Our target was the organic hydroperoxide resistance protein from Lactobacillales.

Target sequence: MEKIIYTTTAVNVDALNGKSFIEGNGDKNWEVEISSPLSEKKGTNPEQLFALAYATCLNASIGIVEKGLNLEHQCRVEVKVDLTKDPVGEGYLFLPSVRVLMPTREEKLAKEILEAAERVCPIQKLLQGANVPPVELVTVNG

Starting minibinder sequence: GPLYTEEELEEMLAGLREYLEIKAAAFQRALAASSSEANKQDLIHAHIHTMLRTMYAMEPIQAELRRQRAARQ

In silico complex, binder last:
């Protein structure tokens, strides 16, 4: 029912042994070199790509809330993604943890900004119900 | 049966969104009219609180609307 506002397609053929790319990004596809996080080869990996997407999306959502309050954007978002063995199932798990730093804001306002931002953040909504740690907030007091 | 139809739930959400738009416009006008930093901070705190309360009021309506749409599939 809802109109699609934006679509992008990412393609990978060679797993961790080549490139991934975004189709139809101008004259050329936008490409990134891929390598295993355990390799010495230069390249990005699913862990870094997910961390970048999450940090960017959450901070953009925080910015939307700040703009609605007529506040300038004053926030840093750090996303750590740990790769670990699955303790129950097969293979591995990503274990993301998030720090949101609003060092110029009082704690009450910072908590409310983050709370609102989490409700409008597309990635936060995708992770709803997943077993991930709550977002850690750092304010002027900490 | 359900207490509200899909259309009634959609109307309730539209009303809450309109309420937020009205409150946001009033907030911007009050903020522009204020010359006191203490008053501006009070206005900001009140507005984010209104936004959060309204989002929380929307959530059970959204959940029921999703449930009804899924049941029709």
């Amino acid at each position: 029912m809802e109109k699609i506002i934006y679509t992008t397609t990412a393609v990978n053929v060679d797993a961790l042994n080549g490139k991934s790319f975004i189709e139809g990004n101008g004259d050329k596809n936008w490409e990134v070199e891929i390598s295993s996080p355990l390799s010495e080869k230069k390249g990005t990996n699913p862990e870094q790509l997910f961390a970048l997407a999450y940090a960017t999306c959450l901070n953009a959502s925080i910015g939307i809330v700040e703009k609605g309050l007529n506040l300038e954007h004053q926030c840093r978002v750090e996303v750590k993604v740990d790769l670990t063995k699955d303790p129950v199932g097969e293979g591995y798990l990503f274990l993301p943890s998030v720090r949101v730093l609003m060092p110029t804001r009082e704690e009450k306002l910072a908590k409310e900004i983050l709370e609102a931002a989490e409700r409008v953040c597309p990635i936060q909504k995708l992770l709803q119900g997943a077993n991930v740690p709550p977002v850690e907030l750092v304010t002027v007091n900490g | 049966g359900p207490l509200y139809t899909e259309e009634e739930l959609e109307e309730m959400l539209a009303g809450l969104r309109e309420y937020l738009e009205i409150k946001a416009a009033a907030f911007q006008r009050a903020l522009a009219a204020s010359s006191s930093e203490a008053n501006k901070q009070d206005l900001i705190h009140a507005h984010i609180h209104t936004m959060l309360r309204t989002m929380y009021a929307m959530e059970p309506i959204q959940a029921e609307l999703r449930r009804q749409r899924a049941a029709r599939q």

All structures and effects on binding were computed, and none has been tested by experiment.

The first candidate made two replacements on the binder's second helix, His45 to Arg and Glu59 to Tyr. His45 had rested against the target's Leu109, and Glu59 had formed a salt bridge with the target's Arg119. If both were made, the prediction ran, binding would be severely compromised. The model could not place this binder reliably, so there were no new contacts to inspect. Losing the salt bridge was a plausible cause, though the pair could not isolate it. The starting sequence remained our working design.

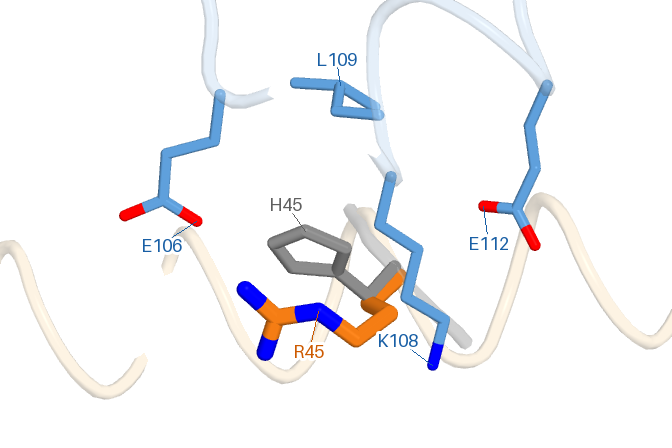
His45 to Arg, laid onto the earlier design's pose, with the old side chain gray, the new one orange, and the target's Glu106, Lys108, Leu109 and Glu112 blue. Dashes in these pictures mark polar contacts in a single prediction; the description keeps to bonds found in a majority of the models.

On the first helix, the next candidate changed Phe27 to Tyr and Leu31 to Met. These had touched the target's Leu69 and Asn70, respectively. With both introduced, binding was expected to stay about the same. Tyr27 still lay against Leu69 and added a hydrogen bond to its backbone, but Met31 only grazed Asn70, and the binder's Ile44 lost contact with Leu69. Gains and losses may have cancelled, and neither replacement was kept.

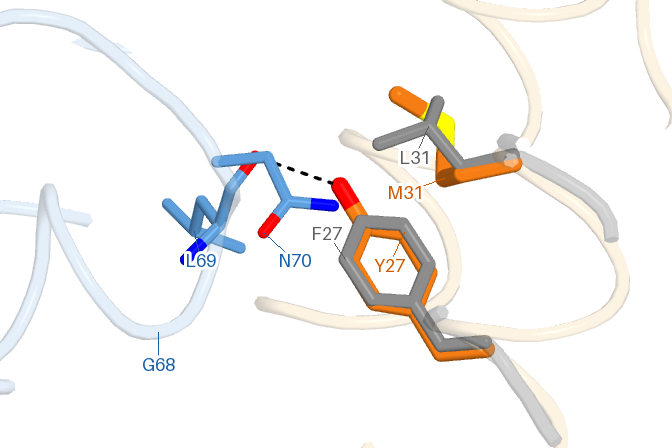
Phe27 to Tyr and Leu31 to Met, beside the target's Gly68, Leu69 and Asn70.

Then came Phe27 to Lys with Ile44 to Leu. Both original residues had met the target's Leu69, and Ile44, from the second helix, also reached its Leu71 and Leu109. Introducing the pair sharply lowered predicted affinity. No trustworthy complex emerged. A charged lysine would suit this greasy patch poorly, although the altered branching at position 44 could also have mattered.

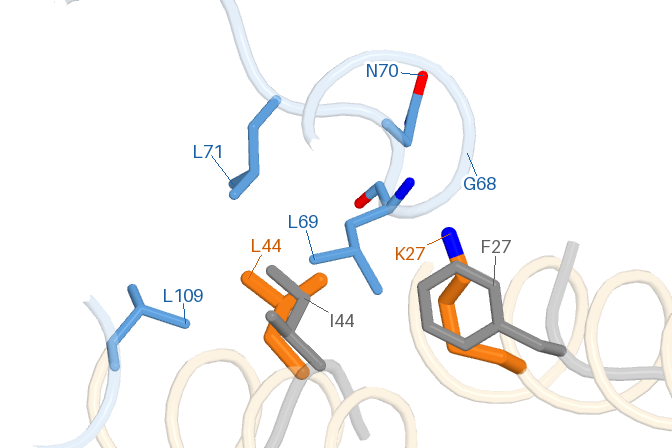
Phe27 to Lys and Ile44 to Leu, with the target's Leu69, Leu71 and Leu109.

Another candidate combined Phe27 to Ala with Gln28 to Leu. While Phe27 leaned on the target's Leu69, its neighbor Gln28 had only brushed the target's Gly68 and Asn70. After these replacements, the binder showed a large loss in computed affinity relative to the working design. Its position on the target became uncertain. Alanine probably left Leu69 less well covered, but its effect could not be separated from that of Leu28.

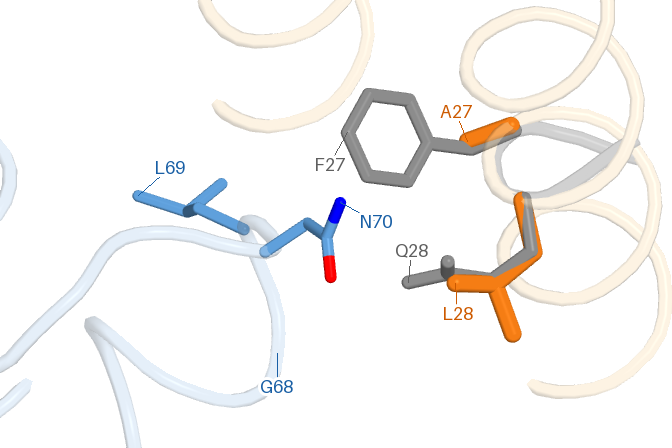
Phe27 to Ala and Gln28 to Leu, laid onto the earlier pose near the target's Gly68, Leu69 and Asn70.

Back on the second helix, Met55 to Asn was tried alone. The methionine had lain across the target's Ala116 and Arg119. Here, predicted binding suffered badly. The model settled on no convincing arrangement. Presumably a short, polar amide could not stand in for a flexible, nonpolar chain against an alanine and the hydrocarbon stem of an arginine.

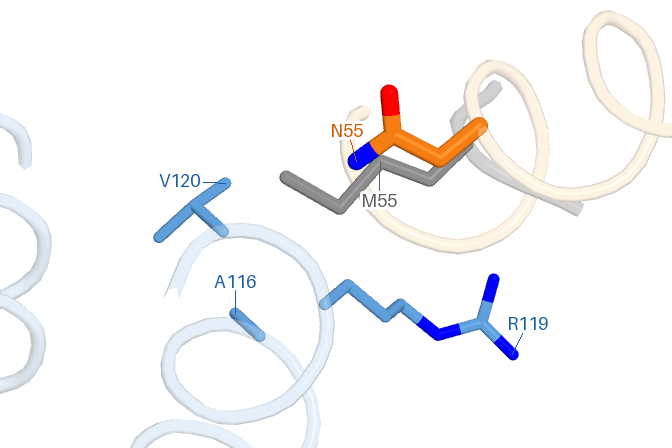
Met55 to Asn, facing the target's Ala116, Arg119 and Val120.

His45 to Arg then returned by itself, at the contact with the target's Leu109. If only this replacement were made, the model suggested, binding would be compromised. Arg45 found no lasting partner, so the lost contact with Leu109 was the likely cost. The decline was smaller than in the first candidate, implying that Glu59 to Tyr had added damage there.

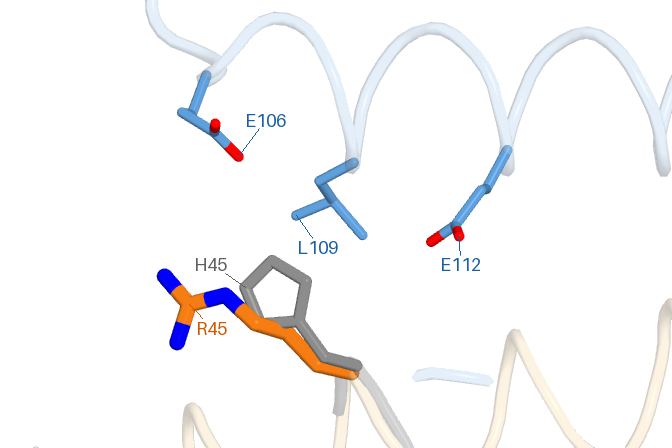
His45 to Arg, near the target's Glu106, Leu109 and Glu112.

Next were Gln28 to Asn and Leu52 to Met. Gln28 had skimmed the target's Gly68 and Asn70, whereas Leu52, on the second helix, sat against Glu112, Glu115 and Ala116 of a target helix. With these introduced, binding was predicted to weaken greatly. There was no dependable structure to explain why. Both replacements looked conservative, so at least one position seemed sensitive to side-chain length or shape.

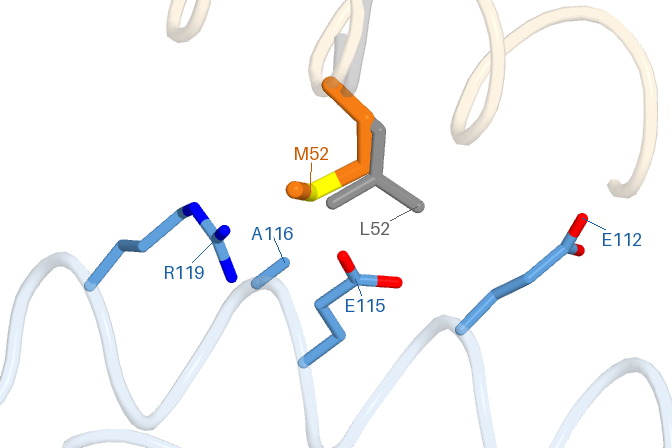
Leu52 to Met, with the target's Glu112, Glu115, Ala116 and Arg119.

Leu52 to His changed only the residue that touched the target's Glu112, Glu115 and Ala116. Introducing it lowered modelled affinity steeply. The binder could not be placed with any assurance. Despite the nearby acids, this site probably favored a nonpolar shape fitted against the alanine and the glutamates' carbon stems, which a flat, polar ring could not supply.

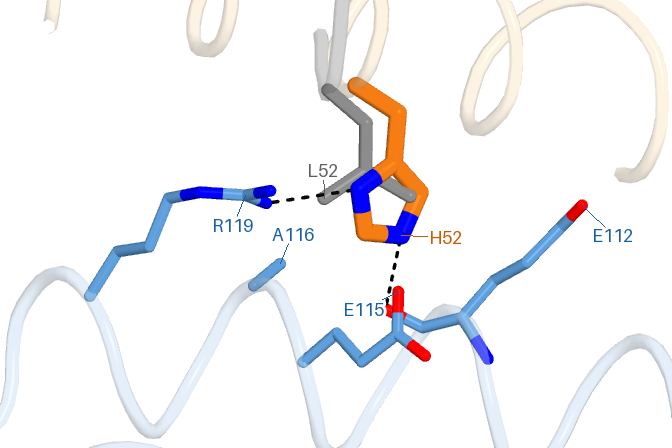
Leu52 to His, among the target's Glu112, Glu115, Ala116 and Arg119.

Glu59 to Met came next, at the salt bridge with the target's Arg119. After this replacement, the binder showed a large predicted loss in affinity against the working design. No reliable contacts could be read. Methionine has a similar reach to glutamate but no charge, which suggested that the negative charge was what counted.

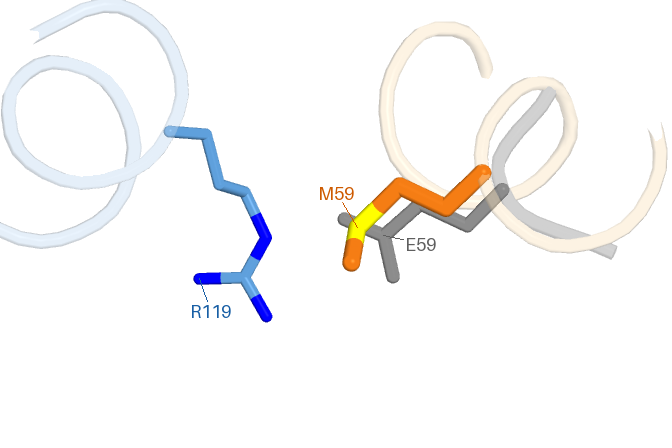
Glu59 to Met, laid onto the earlier pose beside the target's Arg119.

One helical turn away, a candidate changed Tyr56 to Gln. The tyrosine had hydrogen-bonded to the target's Glu115 and rested on both that residue and Arg119. In this case, computed binding was essentially unaffected. Gln56 kept a hydrogen bond to Glu115 while giving up the packing, so the ring appeared dispensable when a polar link survived. The working design retained its tyrosine.

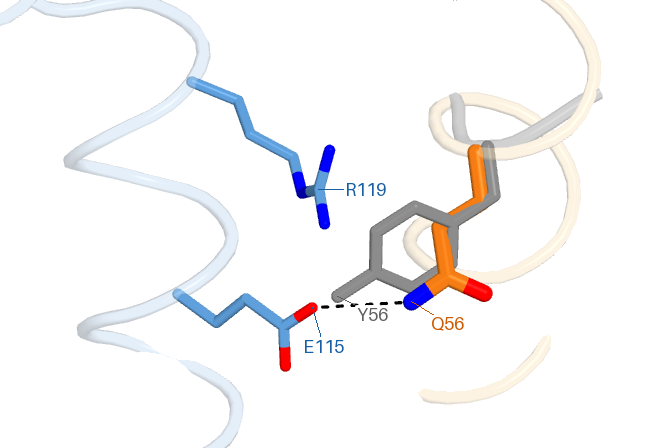
Tyr56 to Gln, opposite the target's Glu115 and Arg119.

Phe27 to Val was a single replacement at the contact with the target's Leu69. If it were made, binding would, by prediction, be heavily compromised. The model offered no credible bound arrangement. Valine is hydrophobic too, so greasiness alone seemed insufficient. Since only the candidate carrying tyrosine here had held up, the position probably needed the reach and broad face of an aromatic ring.

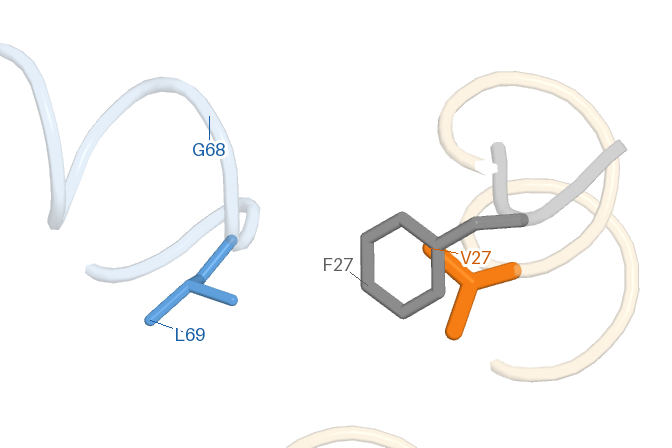
Phe27 to Val, next to the target's Gly68 and Leu69.

The following candidate paired Ile44 to Val with Leu52 to Phe. Ile44 had touched the target's Leu69, Leu71 and Leu109, and Leu52 its Glu112, Glu115 and Ala116. With the pair introduced, binding was expected to weaken drastically. The complex was too uncertain to interpret. Phenylalanine may have been too bulky, valine too short, or both.

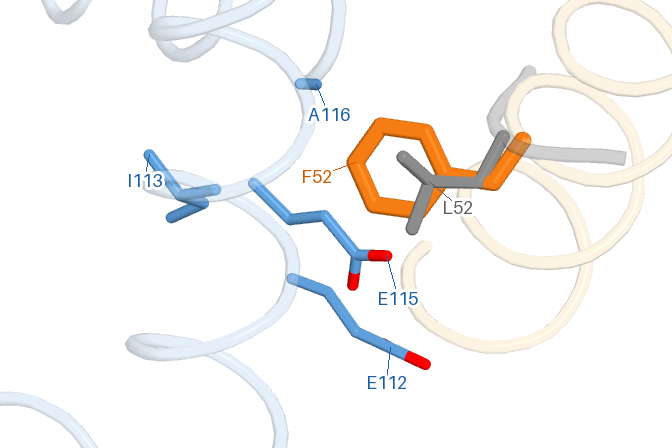
Leu52 to Phe, laid onto the earlier pose against the target's Glu112, Ile113, Glu115 and Ala116.

Leu31 to Tyr took us back to the first helix, where the leucine had touched Asn70 in a target loop. Introducing it raised predicted affinity. Tyr31 still rested on Asn70, and the binder's Gln28 gained a hydrogen bond to the backbone of the target's Gly68. The ring may have offered the flat asparagine amide a better surface and helped seat this stretch of helix. This candidate became the working design.

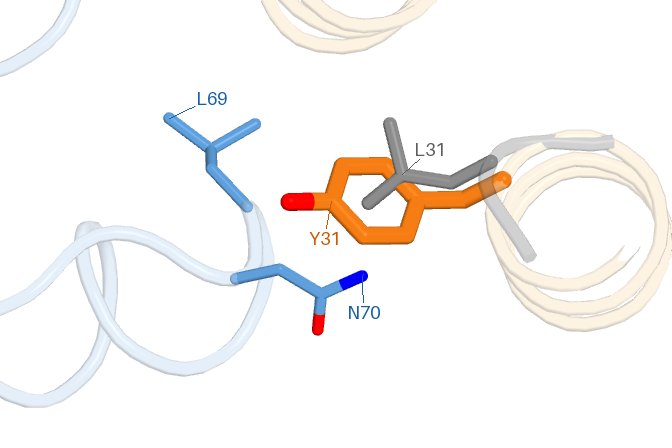
Leu31 to Tyr, alongside the target's Leu69 and Asn70.

With Tyr31 in place, the next replacements were Tyr56 to Arg and Glu59 to Asp. Tyr56 had hydrogen-bonded to the target's Glu115 and leaned on its Arg119, the salt-bridge partner of Glu59. After both, the binder showed a gain in computed affinity over the working design. Arg56 formed a salt bridge with Glu115, and Asp59 preserved the one with Arg119. That charge matching apparently outweighed Arg56's closeness to the likewise positive Arg119, and a lost contact between the binder's Ile44 and the target's Leu109. Neither replacement could be credited alone, and both were carried forward.

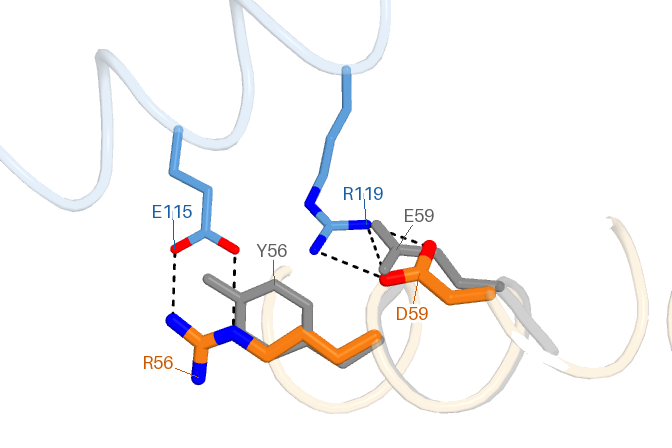
Tyr56 to Arg and Glu59 to Asp, facing the target's Glu115 and Arg119.

Then came Ala14 to Glu on the first helix, where the alanine had made no consistent contact with the target. On this replacement, predicted binding was about unchanged. The glutamate found no partner either, presumably lying too far from the interface to matter, and it was not kept.

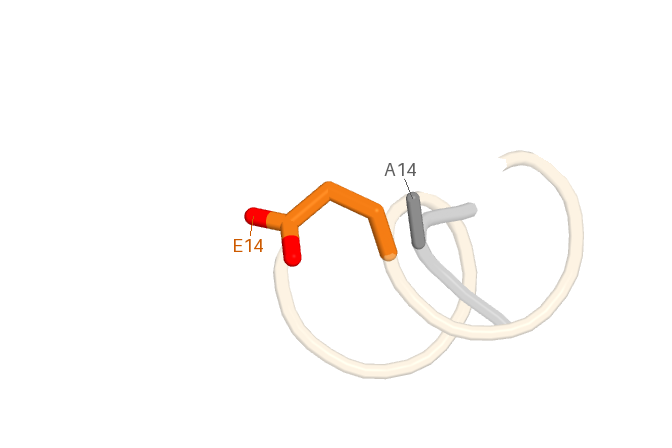
Ala14 to Glu, with no target residue close enough to be drawn.

Another candidate joined Arg29 to Glu on the first helix with Asn39 to His on the second. Neither original residue had steadily engaged the target. If both were made, the model indicated, binding would be largely untouched. The new side chains also stayed out of contact, which probably explained why even a charge reversal passed quietly. The working design stood.

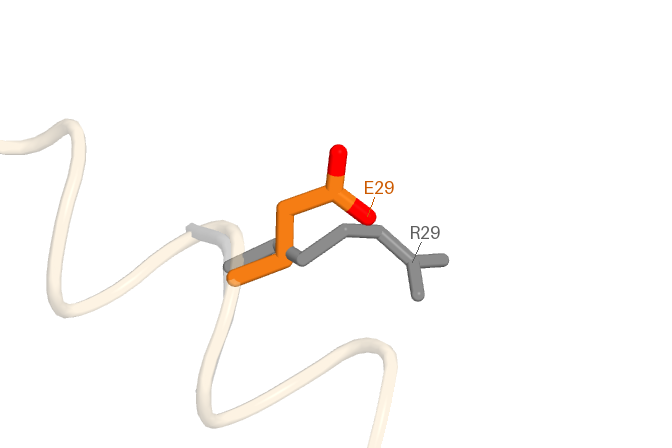
Arg29 to Glu, with no target residue near enough to appear.

Ile44 to Val was then paired with Leu52 to Gln. In the working design, Ile44 touched the target's Leu69 and Leu71, and Leu52 its Glu112, Glu115 and Ala116. With these introduced, binding was predicted to weaken severely. Val44 kept both partners, and the binder's Ile48 gained contact with the target's Ile113. Gln52 stayed against both glutamates and hydrogen-bonded to Glu115, but lost Ala116. The contacts did not fully explain so large a drop. Burying a polar amide may have been costly, in keeping with the histidine result, though valine could have contributed.

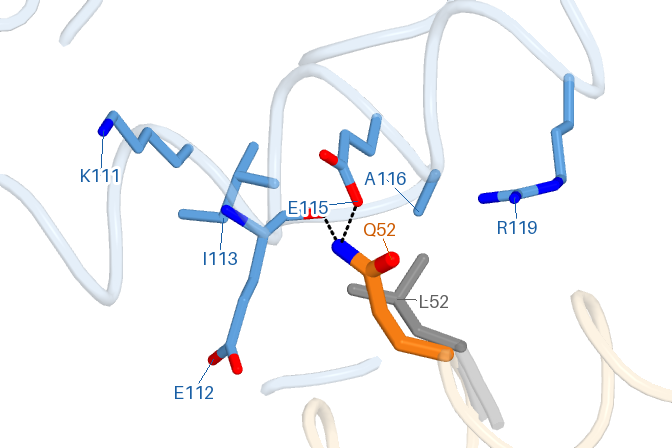
Leu52 to Gln, with the target's Glu112, Ile113, Glu115 and Ala116.

Ala14 to Glu appeared again, now with His49 to Arg on the second helix. Ala14 had no regular partner, and His49 had only just reached the target's Glu112. After these replacements, the binder showed rough parity in predicted affinity with the working design. Glu14 remained out of contact, while Arg49 came near the target's positive Lys108 and made no salt bridge with Glu112. It seemed to add nothing useful, and neither replacement was kept.

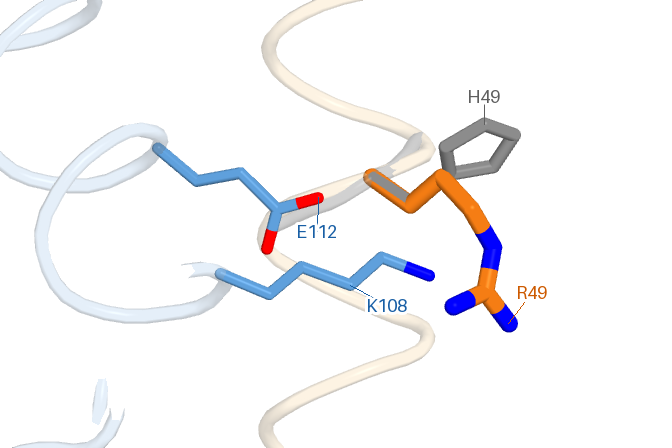
His49 to Arg, near the target's Lys108 and Glu112.

The best design overall therefore carried Leu31 to Tyr, Tyr56 to Arg and Glu59 to Asp. Its predicted binding was far better than that of the start, and its interface was modelled with confidence.

Final sequence: GPLYTEEELEEMLAGLREYLEIKAAAFQRAYAASSSEANKQDLIHAHIHTMLRTMRAMDPIQAELRRQRAARQ

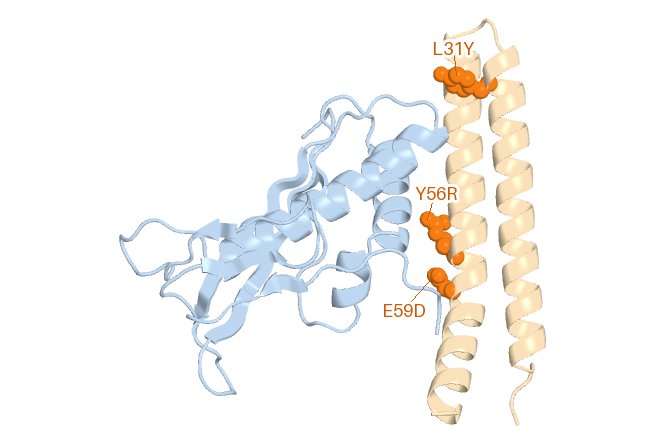
The whole final complex, with the target pale blue, the binder pale orange, and the side chains that differ from the start as orange spheres.

So what did this target want from a binder? Around the target's Leu69, the predictions favored close packing from the binder's Phe27, Ile44, His47 and Ile48, with an aromatic ring at position 27. Next door, they preferred tyrosine to leucine at position 31, against the target's Asn70, while the binder's Gln28 hydrogen-bonded to that asparagine and to the backbone of the target's Gly68.

Along the target helix running from Leu109 to Arg119, they favored histidine at binder position 45, leucine at 52 and methionine at 55. Position 56 suited a side chain able to hydrogen-bond or pair its charge with the target's Glu115, and position 59 called for an acid facing the target's Arg119. Arginine with aspartate was the best combination tried there.

Replacements away from the interface brought no predicted gain. What the predictions warned against was losing the ring at 27, putting arginine at 45, placing polar side chains at 52 or 55, and removing the negative charge at 59. Every candidate that gave up Leu52 fared far worse in the models, even one that gained a hydrogen bond in exchange.